# Design review: a minibinder against a Streptomyces NAD(P)H-binding protein

The target is an NAD(P)H-binding protein from Streptomyces, or possibly one domain of it.

Target sequence: MIVVSAASGAFGRLVIDQLLARCPADRIVAAVRNPKGVADLAARGVRVRLGDYDDPATLRTAFEGADRLLLISSPELEPSRRVGQHHAAIDAARTAGVGAIVYTSFLGADTQAHGVTAAHHATERTLFASGLPHTLLRHPYYSEAFLNAGLRAAVTSGELASGAGGRGINTAFRSELAEAAAHVLTEDCHLGHAYDFTGNL

Starting binder, 83 residues: GVKRVTFTLTDDAFTVAFEFESDGEDKTLNVVFDLDGDPDDDDDAYTIKGVRAYVVDEDGTRSPPSSDNEKDLLYDFLREASP

In silico complex, binder last:
């Protein structure tokens, strides 16, 4: 059984789409803050559970029976609160007896303890200390955010955003990262690995 | 709403500039991604190491994002962009 946390978000939904191509729907659990908001996933045969990063008791129940948990990093931008949410989720996974965690980390989280990587750095250290088997998916910033910003402005104003300089930026498409996550979740060879994902915008 | 988005890339920063109207005034939210590039690396993709933001009003005055609209625009974008 594979449990996906934050499954109603953009990345979580893409991962579930990829998992549905790879395994039976009844082996997939969407852990979400609002089960009513994912009736479409339930209609596809995905199991739905309440799982709220701000309510640790829901996380323990949501994670029960998981052979693998995709722990999608919290959308919280305040670092200490974000770290607290991740700590609670990892403790809930340990208490529930989860077989392994796949965590969506950030490029540089292994070495940079401050700034944009700070919450991910702290979370990786908590995972190591937990003793749980795990795989790290270190993502760059998501390409869709930049392209969608340009497209939304063009639709609103009728103008297309003007360009960046001559060199690329290391970003990656959420859709491609979700496919990789589904492979890691359904294959046995990834435990103990940390993967750095790169791309070019 | 947002009228225009401009992307600017230098060796030090990638800036996403959102032009928007607030209370009849044109303003620009600048979201600046600080870059880290290894000068010895033949790969020409920059790595983002930090982010900061400021608003420029019609007079050219810079300030931190302060209104609910400015903060919502910034945080919605950063949530969409961030792992």
């Amino acid at each position: 059984m594979i449990v996906v946390s934050a499954a109603s978000g953009a990345f979580g939904r893409l991962v579930i789409d990829q998992l549905l191509a790879r395994c039976p729907a009844d082996r997939i659990v969407a852990a979400v803050r609002n089960p009513k908001g994912v009736a479409d996933l339930a209609a596809r045969g995905v199991r739905v559970r309440l799982g709220d990063y701000d309510d640790p008791a829901t996380l323990r129940t949501a994670f029960e029976g998981a052979d693998r948990l995709l722990l999608i990093s919290s959308p919280e931008l305040e670092p200490s609160r974000r770290v607290g949410q991740h700590h609670a989720a990892i403790d809930a996974a340990r208490t529930a007896g989860v077989g392994a965690i796949v965590y969506t980390s950030f490029l540089g989280a292994d070495t940079q303890a401050h700034g944009v990587t700070a919450a991910h750095h702290a979370t990786e250290r908590t995972l190591f200390a937990s003793g749980l088997p795990h795989t790290l998916l270190r993502h760059p910033y998501y390409s869709e955010a930049f392209l969608n910003a340009g497209l939304r402005a063009a639709v609103t104003s009728g103008e297309l955003a003007s360009g960046a300089g001559g060199r690329g930026i290391n970003t990656a498409f959420r859709s491609e990262l979700a496919e990789a996550a589904a492979h890691v979740l359904t294959e046995d060879c990834h435990l103990g690995h940390a993967y750095d994902f790169t791309g070019n915008l | 709403g947002v009228k225009r988005v401009t992307f600017t890339l230098t060796d030090d920063a990638f800036t996403v500039a959102f032009e928007f109207e607030s209370d009849g005034e044109d303003k620009t939210l600048n979201v600046v991604f600080d870059l880290d590039g290894d000068p010895d690396d033949d790969d020409d993709a920059y790595t983002i190491k930090g982010v900061r933001a400021y608003v420029v009003d019609e007079d050219g005055t810079r300030s931190p994002p302060s209104s609910d609209n400015e903060k919502d625009l910034l945080y919605d974008f950063l949530r969409e962009a961030s792992p």

The target's site combines a hydrophobic surface around Y141, F146 and I169, a helical stretch from E144 to S157, and loops carrying L77 and R167 to N170. All structures and outcomes here are computed rather than measured, with each mutation assessed from the predicted complex and its interface. Each variant is made from the template, the best design up to that point.

## 1. F33L and V51I

Binder F33 rests on target Y141 and F146, and binder V51 on target V116. The pair is computed to be neutral, so the template stays. L33 keeps only F146 and I51 still meets V116, suggesting some tolerance for hydrophobic exchanges.

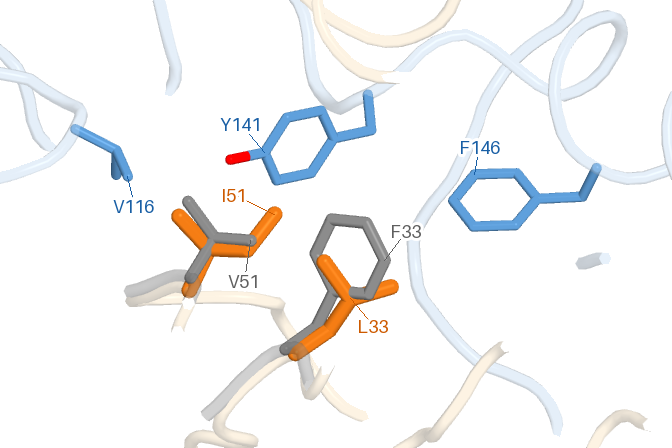
F33L and V51I beside target V116, Y141 and F146, with old side chains gray, new ones orange and target residues blue. Throughout, dashed lines are the polar contacts of just the one model drawn; only those that persist from model to model count as bonds in the text.

## 2. V51A and R79L

Binder V51 and R79 touch target V116 and L77, respectively. This variant is computed to be unfavorable. L79 adds target P75, but A51 hardly reaches V116, so lost packing may outweigh the gain.

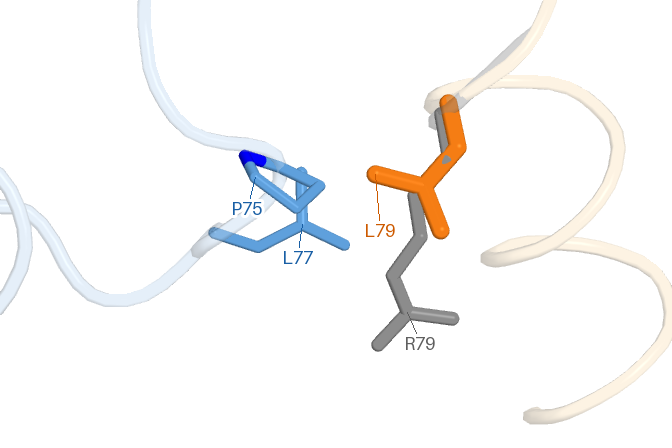
R79L with target P75 and L77.

## 3. F77M and L78I

In the binder's helix, F77 lies against target A145 and F146, while L78 grazes target L77. Together the mutations are computed to be unfavorable. Both new residues keep the same partners, leaving the result unexplained by contacts.

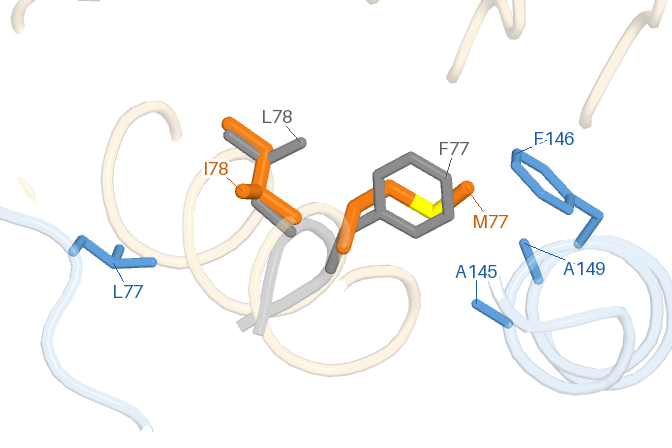
F77M and L78I with target L77, A145, F146 and A149.

## 4. F14Q and A81Q

Binder F14 covers target F146 and I169; binder A81 touches target Y141 and forms a backbone hydrogen bond with Y142. The change is computed to be strongly unfavorable. No reliable binding arrangement emerges, possibly because polar amides fit poorly against this hydrophobic surface.

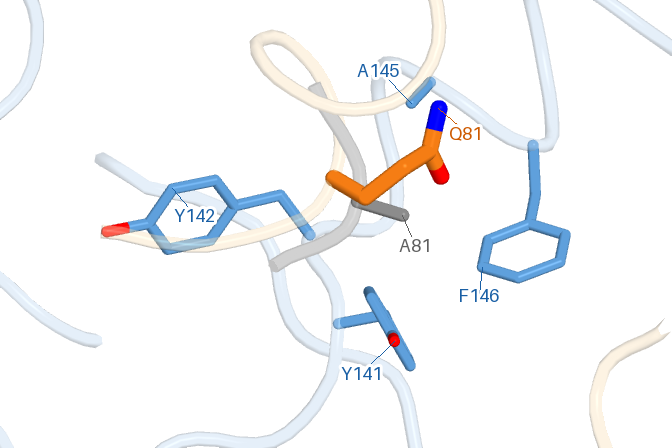
A81Q with target Y141, Y142, A145 and F146.

## 5. R79K and E80W

Binder R79 contacts target L77. Binder E80 touches target A145, hydrogen-bonds to N148, forms a salt bridge with R152 and has a backbone hydrogen bond to R174. The computed effect is neutral, and neither mutation is kept. K79 retains L77, while W80 spreads over target A10, E144, A145 and R174, perhaps compensating for the lost side-chain bonds.

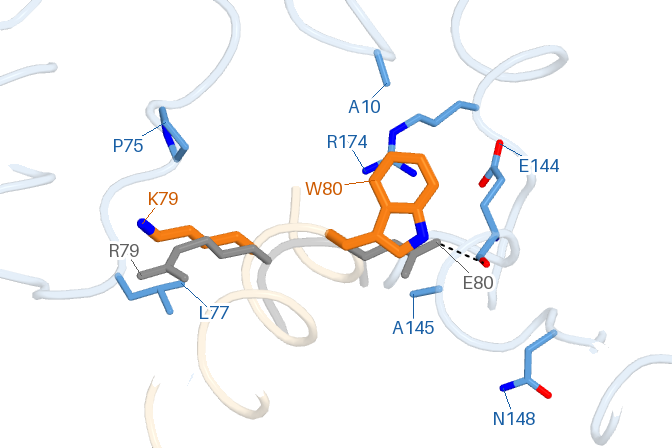
E80W and R79K with target residues including L77, E144, A145 and R174.

## 6. F14S and E80S

Serines replace binder F14, which sits on target F146 and I169, and binder E80, the partner of target N148 and R152. This is computed to be unfavorable. The binder shifts, S14 loses F146, and S80 retains only the backbone bond to target R174. Both side chains are probably too short.

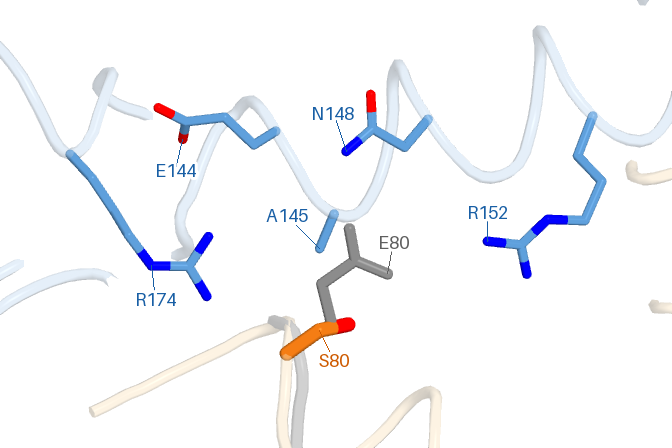
E80S with target E144, A145, N148, R152 and R174.

## 7. D11E and E80Y

Binder loop residue D11 has no stable partner, whereas E80 bonds to target N148 and R152. The combination is computed to be unfavorable. E11 skims target G163 and A164; Y80 keeps the N148 bond and adds packing but loses the salt bridge. The neutral tryptophan variant also lost that bridge, so this alone is an insufficient explanation.

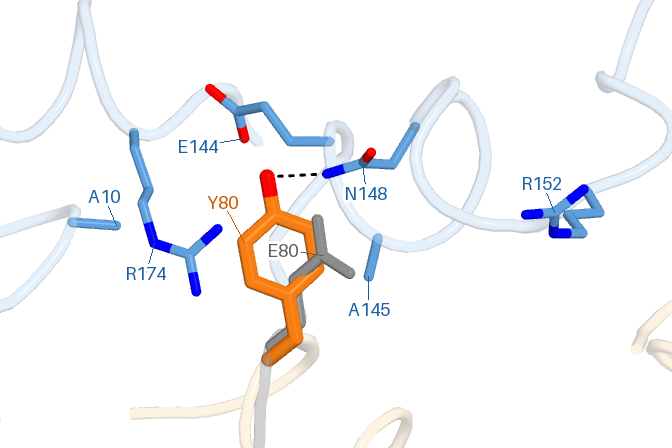
E80Y with target A10, E144, A145, N148, R152 and R174.

## 8. L9Q and F14Y

On the binder's first two strands, L9 contacts target A164 and I169, and F14 contacts target F146 and I169. The pair is computed to be favorable and becomes the template. Q9 hydrogen-bonds to the backbone of target R167, while Y14 keeps the ring's contacts and adds A164. The gain may come from bonding to the loop while still covering the hydrophobic patch, though neither mutation is tested alone.

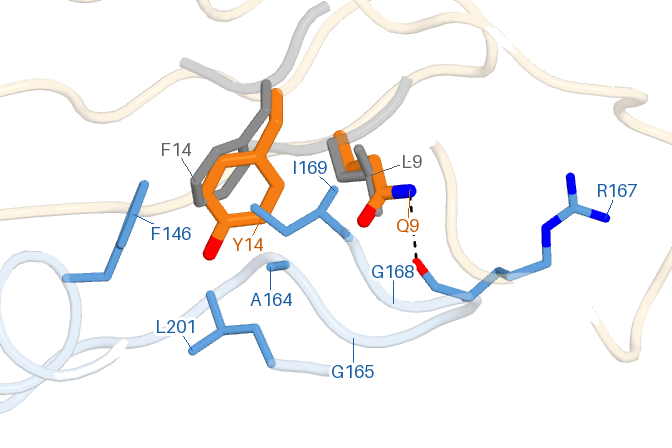
L9Q and F14Y with target residues including F146, A164, R167 and I169.

## 9. V2A, D42S and F77M

Binder V2 lightly brushes target A153 and T156, as binder D42 does target R167. Binder F77 now covers target A145, F146 and A149. The three mutations are computed to be unfavorable. A2 has no stable contact, S42 remains marginal, and M77 loses A149. This second setback involving methionine hints that position 77 prefers a ring.

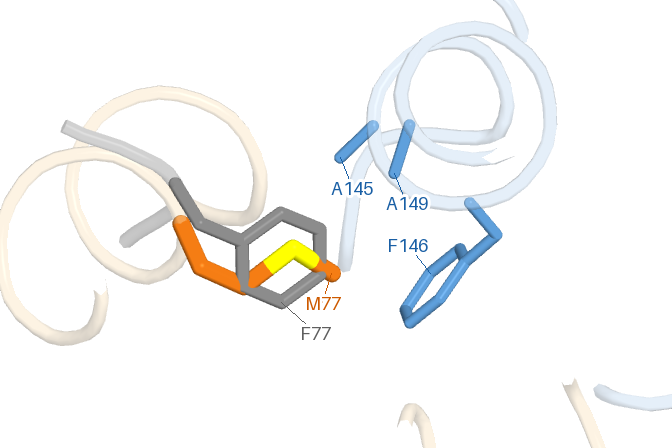
F77M with target A145, F146 and A149.

## 10. Y75N and S82T

Binder Y75 leans on target L77, and binder S82 only just reaches target Y141 and Y142. Replacing both is computed to be unfavorable. N75 still meets L77 and T82 settles against Y141, but a small amide may cover leucine less well than an aromatic ring.

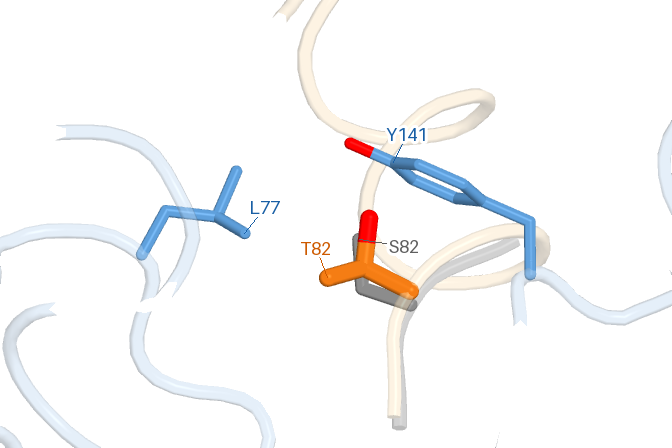
S82T with target L77 and Y141.

## 11. I48G and A81F

Binder loop residue I48 contacts target Y141, and binder A81 shares a backbone hydrogen bond with target Y142. The outcome is computed to be unfavorable. F81 adds target Y141 and F146, but G48 loses Y141, and the binder shifts, pulling its L35 and A45 off target I169. A looser loop or crowding at position 81 could be responsible.

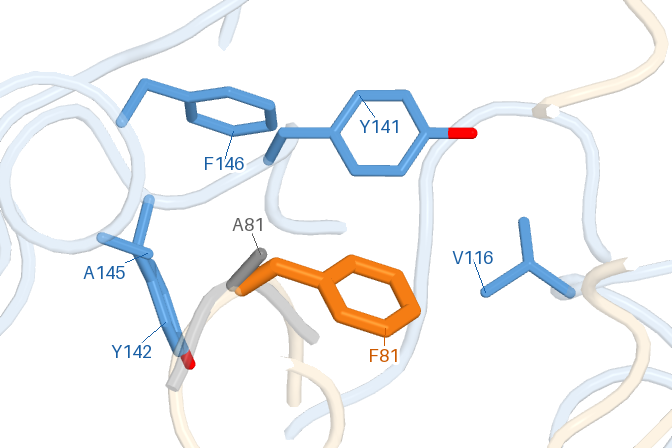
A81F with target V116, Y141, Y142, A145 and F146.

## 12. K49A, Y75N and L78T

Binder K49 has a backbone hydrogen bond to target Q112; binder Y75 and, faintly, L78 touch target L77. This set is computed to be unfavorable. A49 loses its contact, although N75 and T78 both meet L77. As in variant 10, polar side chains may suit that leucine poorly.

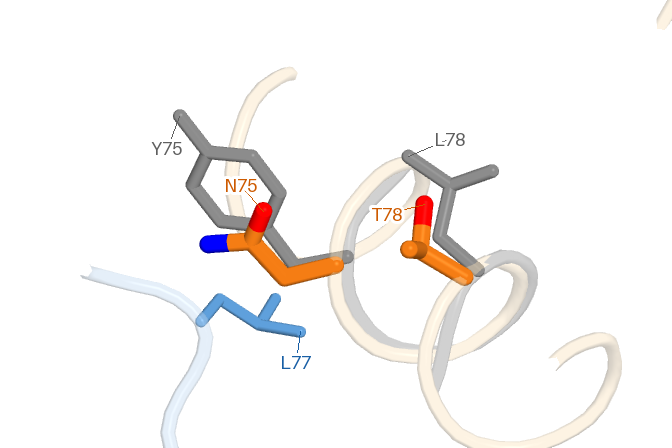
Y75N and L78T with target L77.

## 13. V5D, Y46W and F77Q

Binder V5 touches target A153, and binder F77 covers target A145, F146 and A149. Binder Y46 lies along target R167 and pairs with the backbone of G168 and N170. The variant is computed to be strongly unfavorable. In a shifted pose, D5 forms a salt bridge with target R152, W46 trades R167 for I169, and Q77 bonds to the A145 backbone. The new polar bonds apparently cannot repay the lost hydrophobic packing.

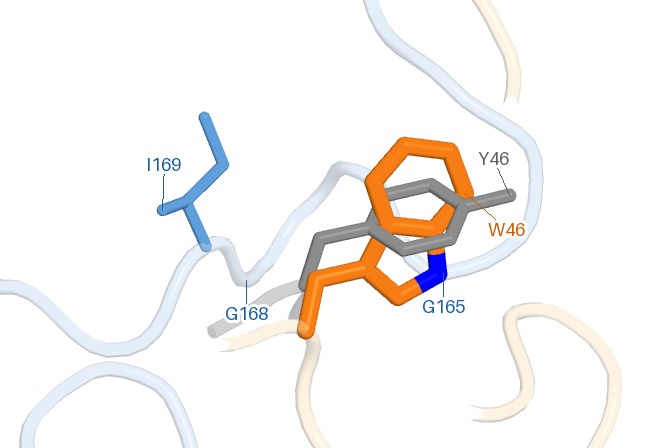
Y46W with target G165, G168 and I169, the old binder superimposed on the new pose.

## 14. K3R, G50R and E80Q

Binder K3 grazes target A153 and S157, binder G50 grazes target V116, and binder E80 bonds to target N148 and R152. Changing all three is computed to be unfavorable. Neither arginine gains a firm contact, and Q80 loses both side-chain bonds without tryptophan's extra packing, a plausible cost.

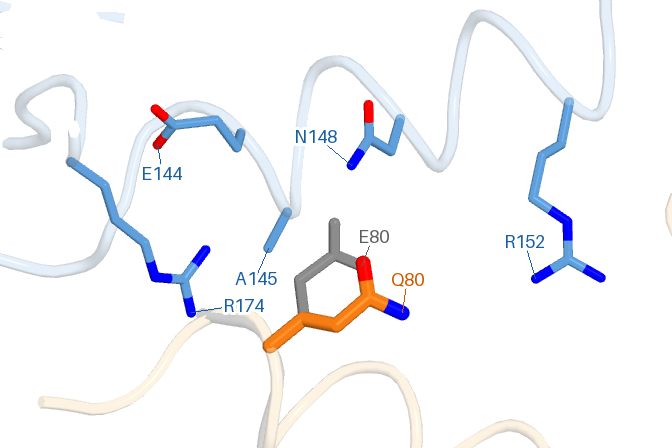
E80Q with target E144, A145, N148, R152 and R174.

## 15. R4L, L35Y and E80L

Binder R4 has glancing contact with target A153 and E159, binder L35 rests on target I169, and binder E80 engages target N148 and R152. The result is computed to be strongly unfavorable. The binder cannot be placed with confidence, so crowding by Y35 and lost polar bonds at position 80 remain conjectures.

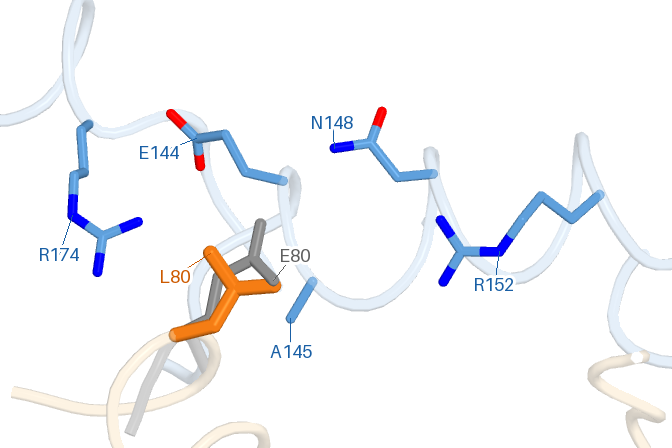
E80L with target E144, A145, N148, R152 and R174.

## 16. F7I, D41P and T47N

Binder F7 contacts target F146, G150 and A164, also pairing with the A164 backbone. In a binder loop, D41 has a backbone hydrogen bond to target R167, and T47 scarcely reaches target N170. These mutations are computed to be favorable and are all kept. I7 moves onto target A149 and A153, P41 has no stable contact, and N47 hydrogen-bonds to N170. Binder R4 and V5 also gain contacts with target R152, T156 and S157. Better seating of the first strand along the helix may contribute, but no mutation is isolated.

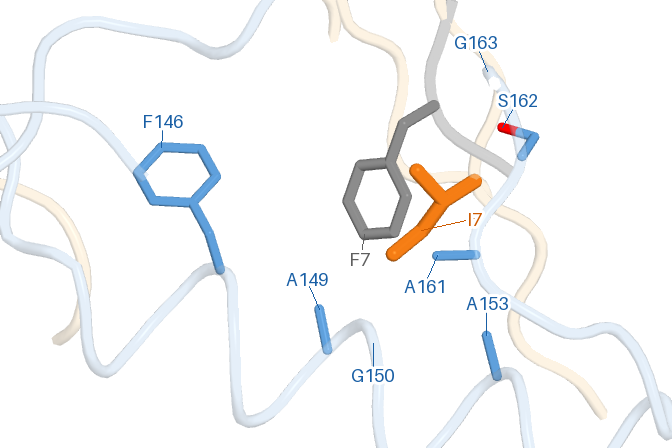
F7I with target residues including F146, A149, G150 and A153.

## The final design and what the target wants

Variant 16 is the best overall, carrying F7I, L9Q, F14Y, D41P and T47N. Its interface is confidently predicted and is computed to be far more favorable than the starting one.

Final sequence: GVKRVTITQTDDAYTVAFEFESDGEDKTLNVVFDLDGDPDPDDDAYNIKGVRAYVVDEDGTRSPPSSDNEKDLLYDFLREASP

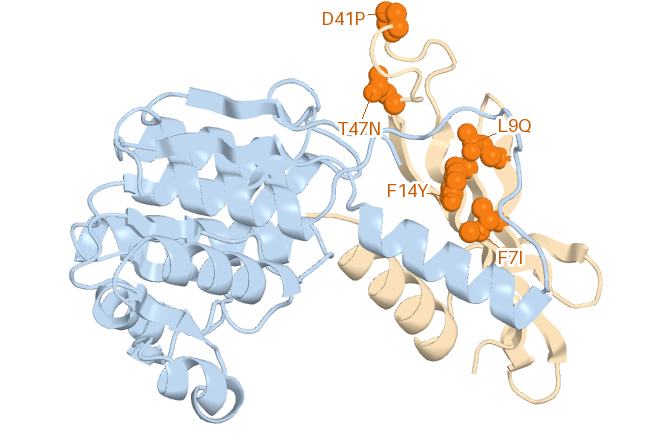
The final complex, with the target pale blue, the binder pale orange and side chains that differ from the start as orange spheres.

The predictions favor hydrophobic cover over target Y141, F146 and I169, supplied by binder Y14, F33, L35 and I48, with aliphatic V5 and I7 along the target helix. Beside this core, they favor amides at binder positions 9 and 47 that hydrogen-bond to the target's R167 to N170 loop. Binder Y46, A81 and the terminal P83 add backbone hydrogen bonds.

In the binder's helix, the predictions favor aromatic residues at 75 and 77, a small residue at 81, and glutamate at 80, where tryptophan is tolerated alongside R79K. They argue against polar, nonaromatic replacements at 5, 14, 75 and 77, extra bulk at 35 and 81, and truncation at 48 and 51. Because every variant combines mutations, these preferences for individual positions remain inferences.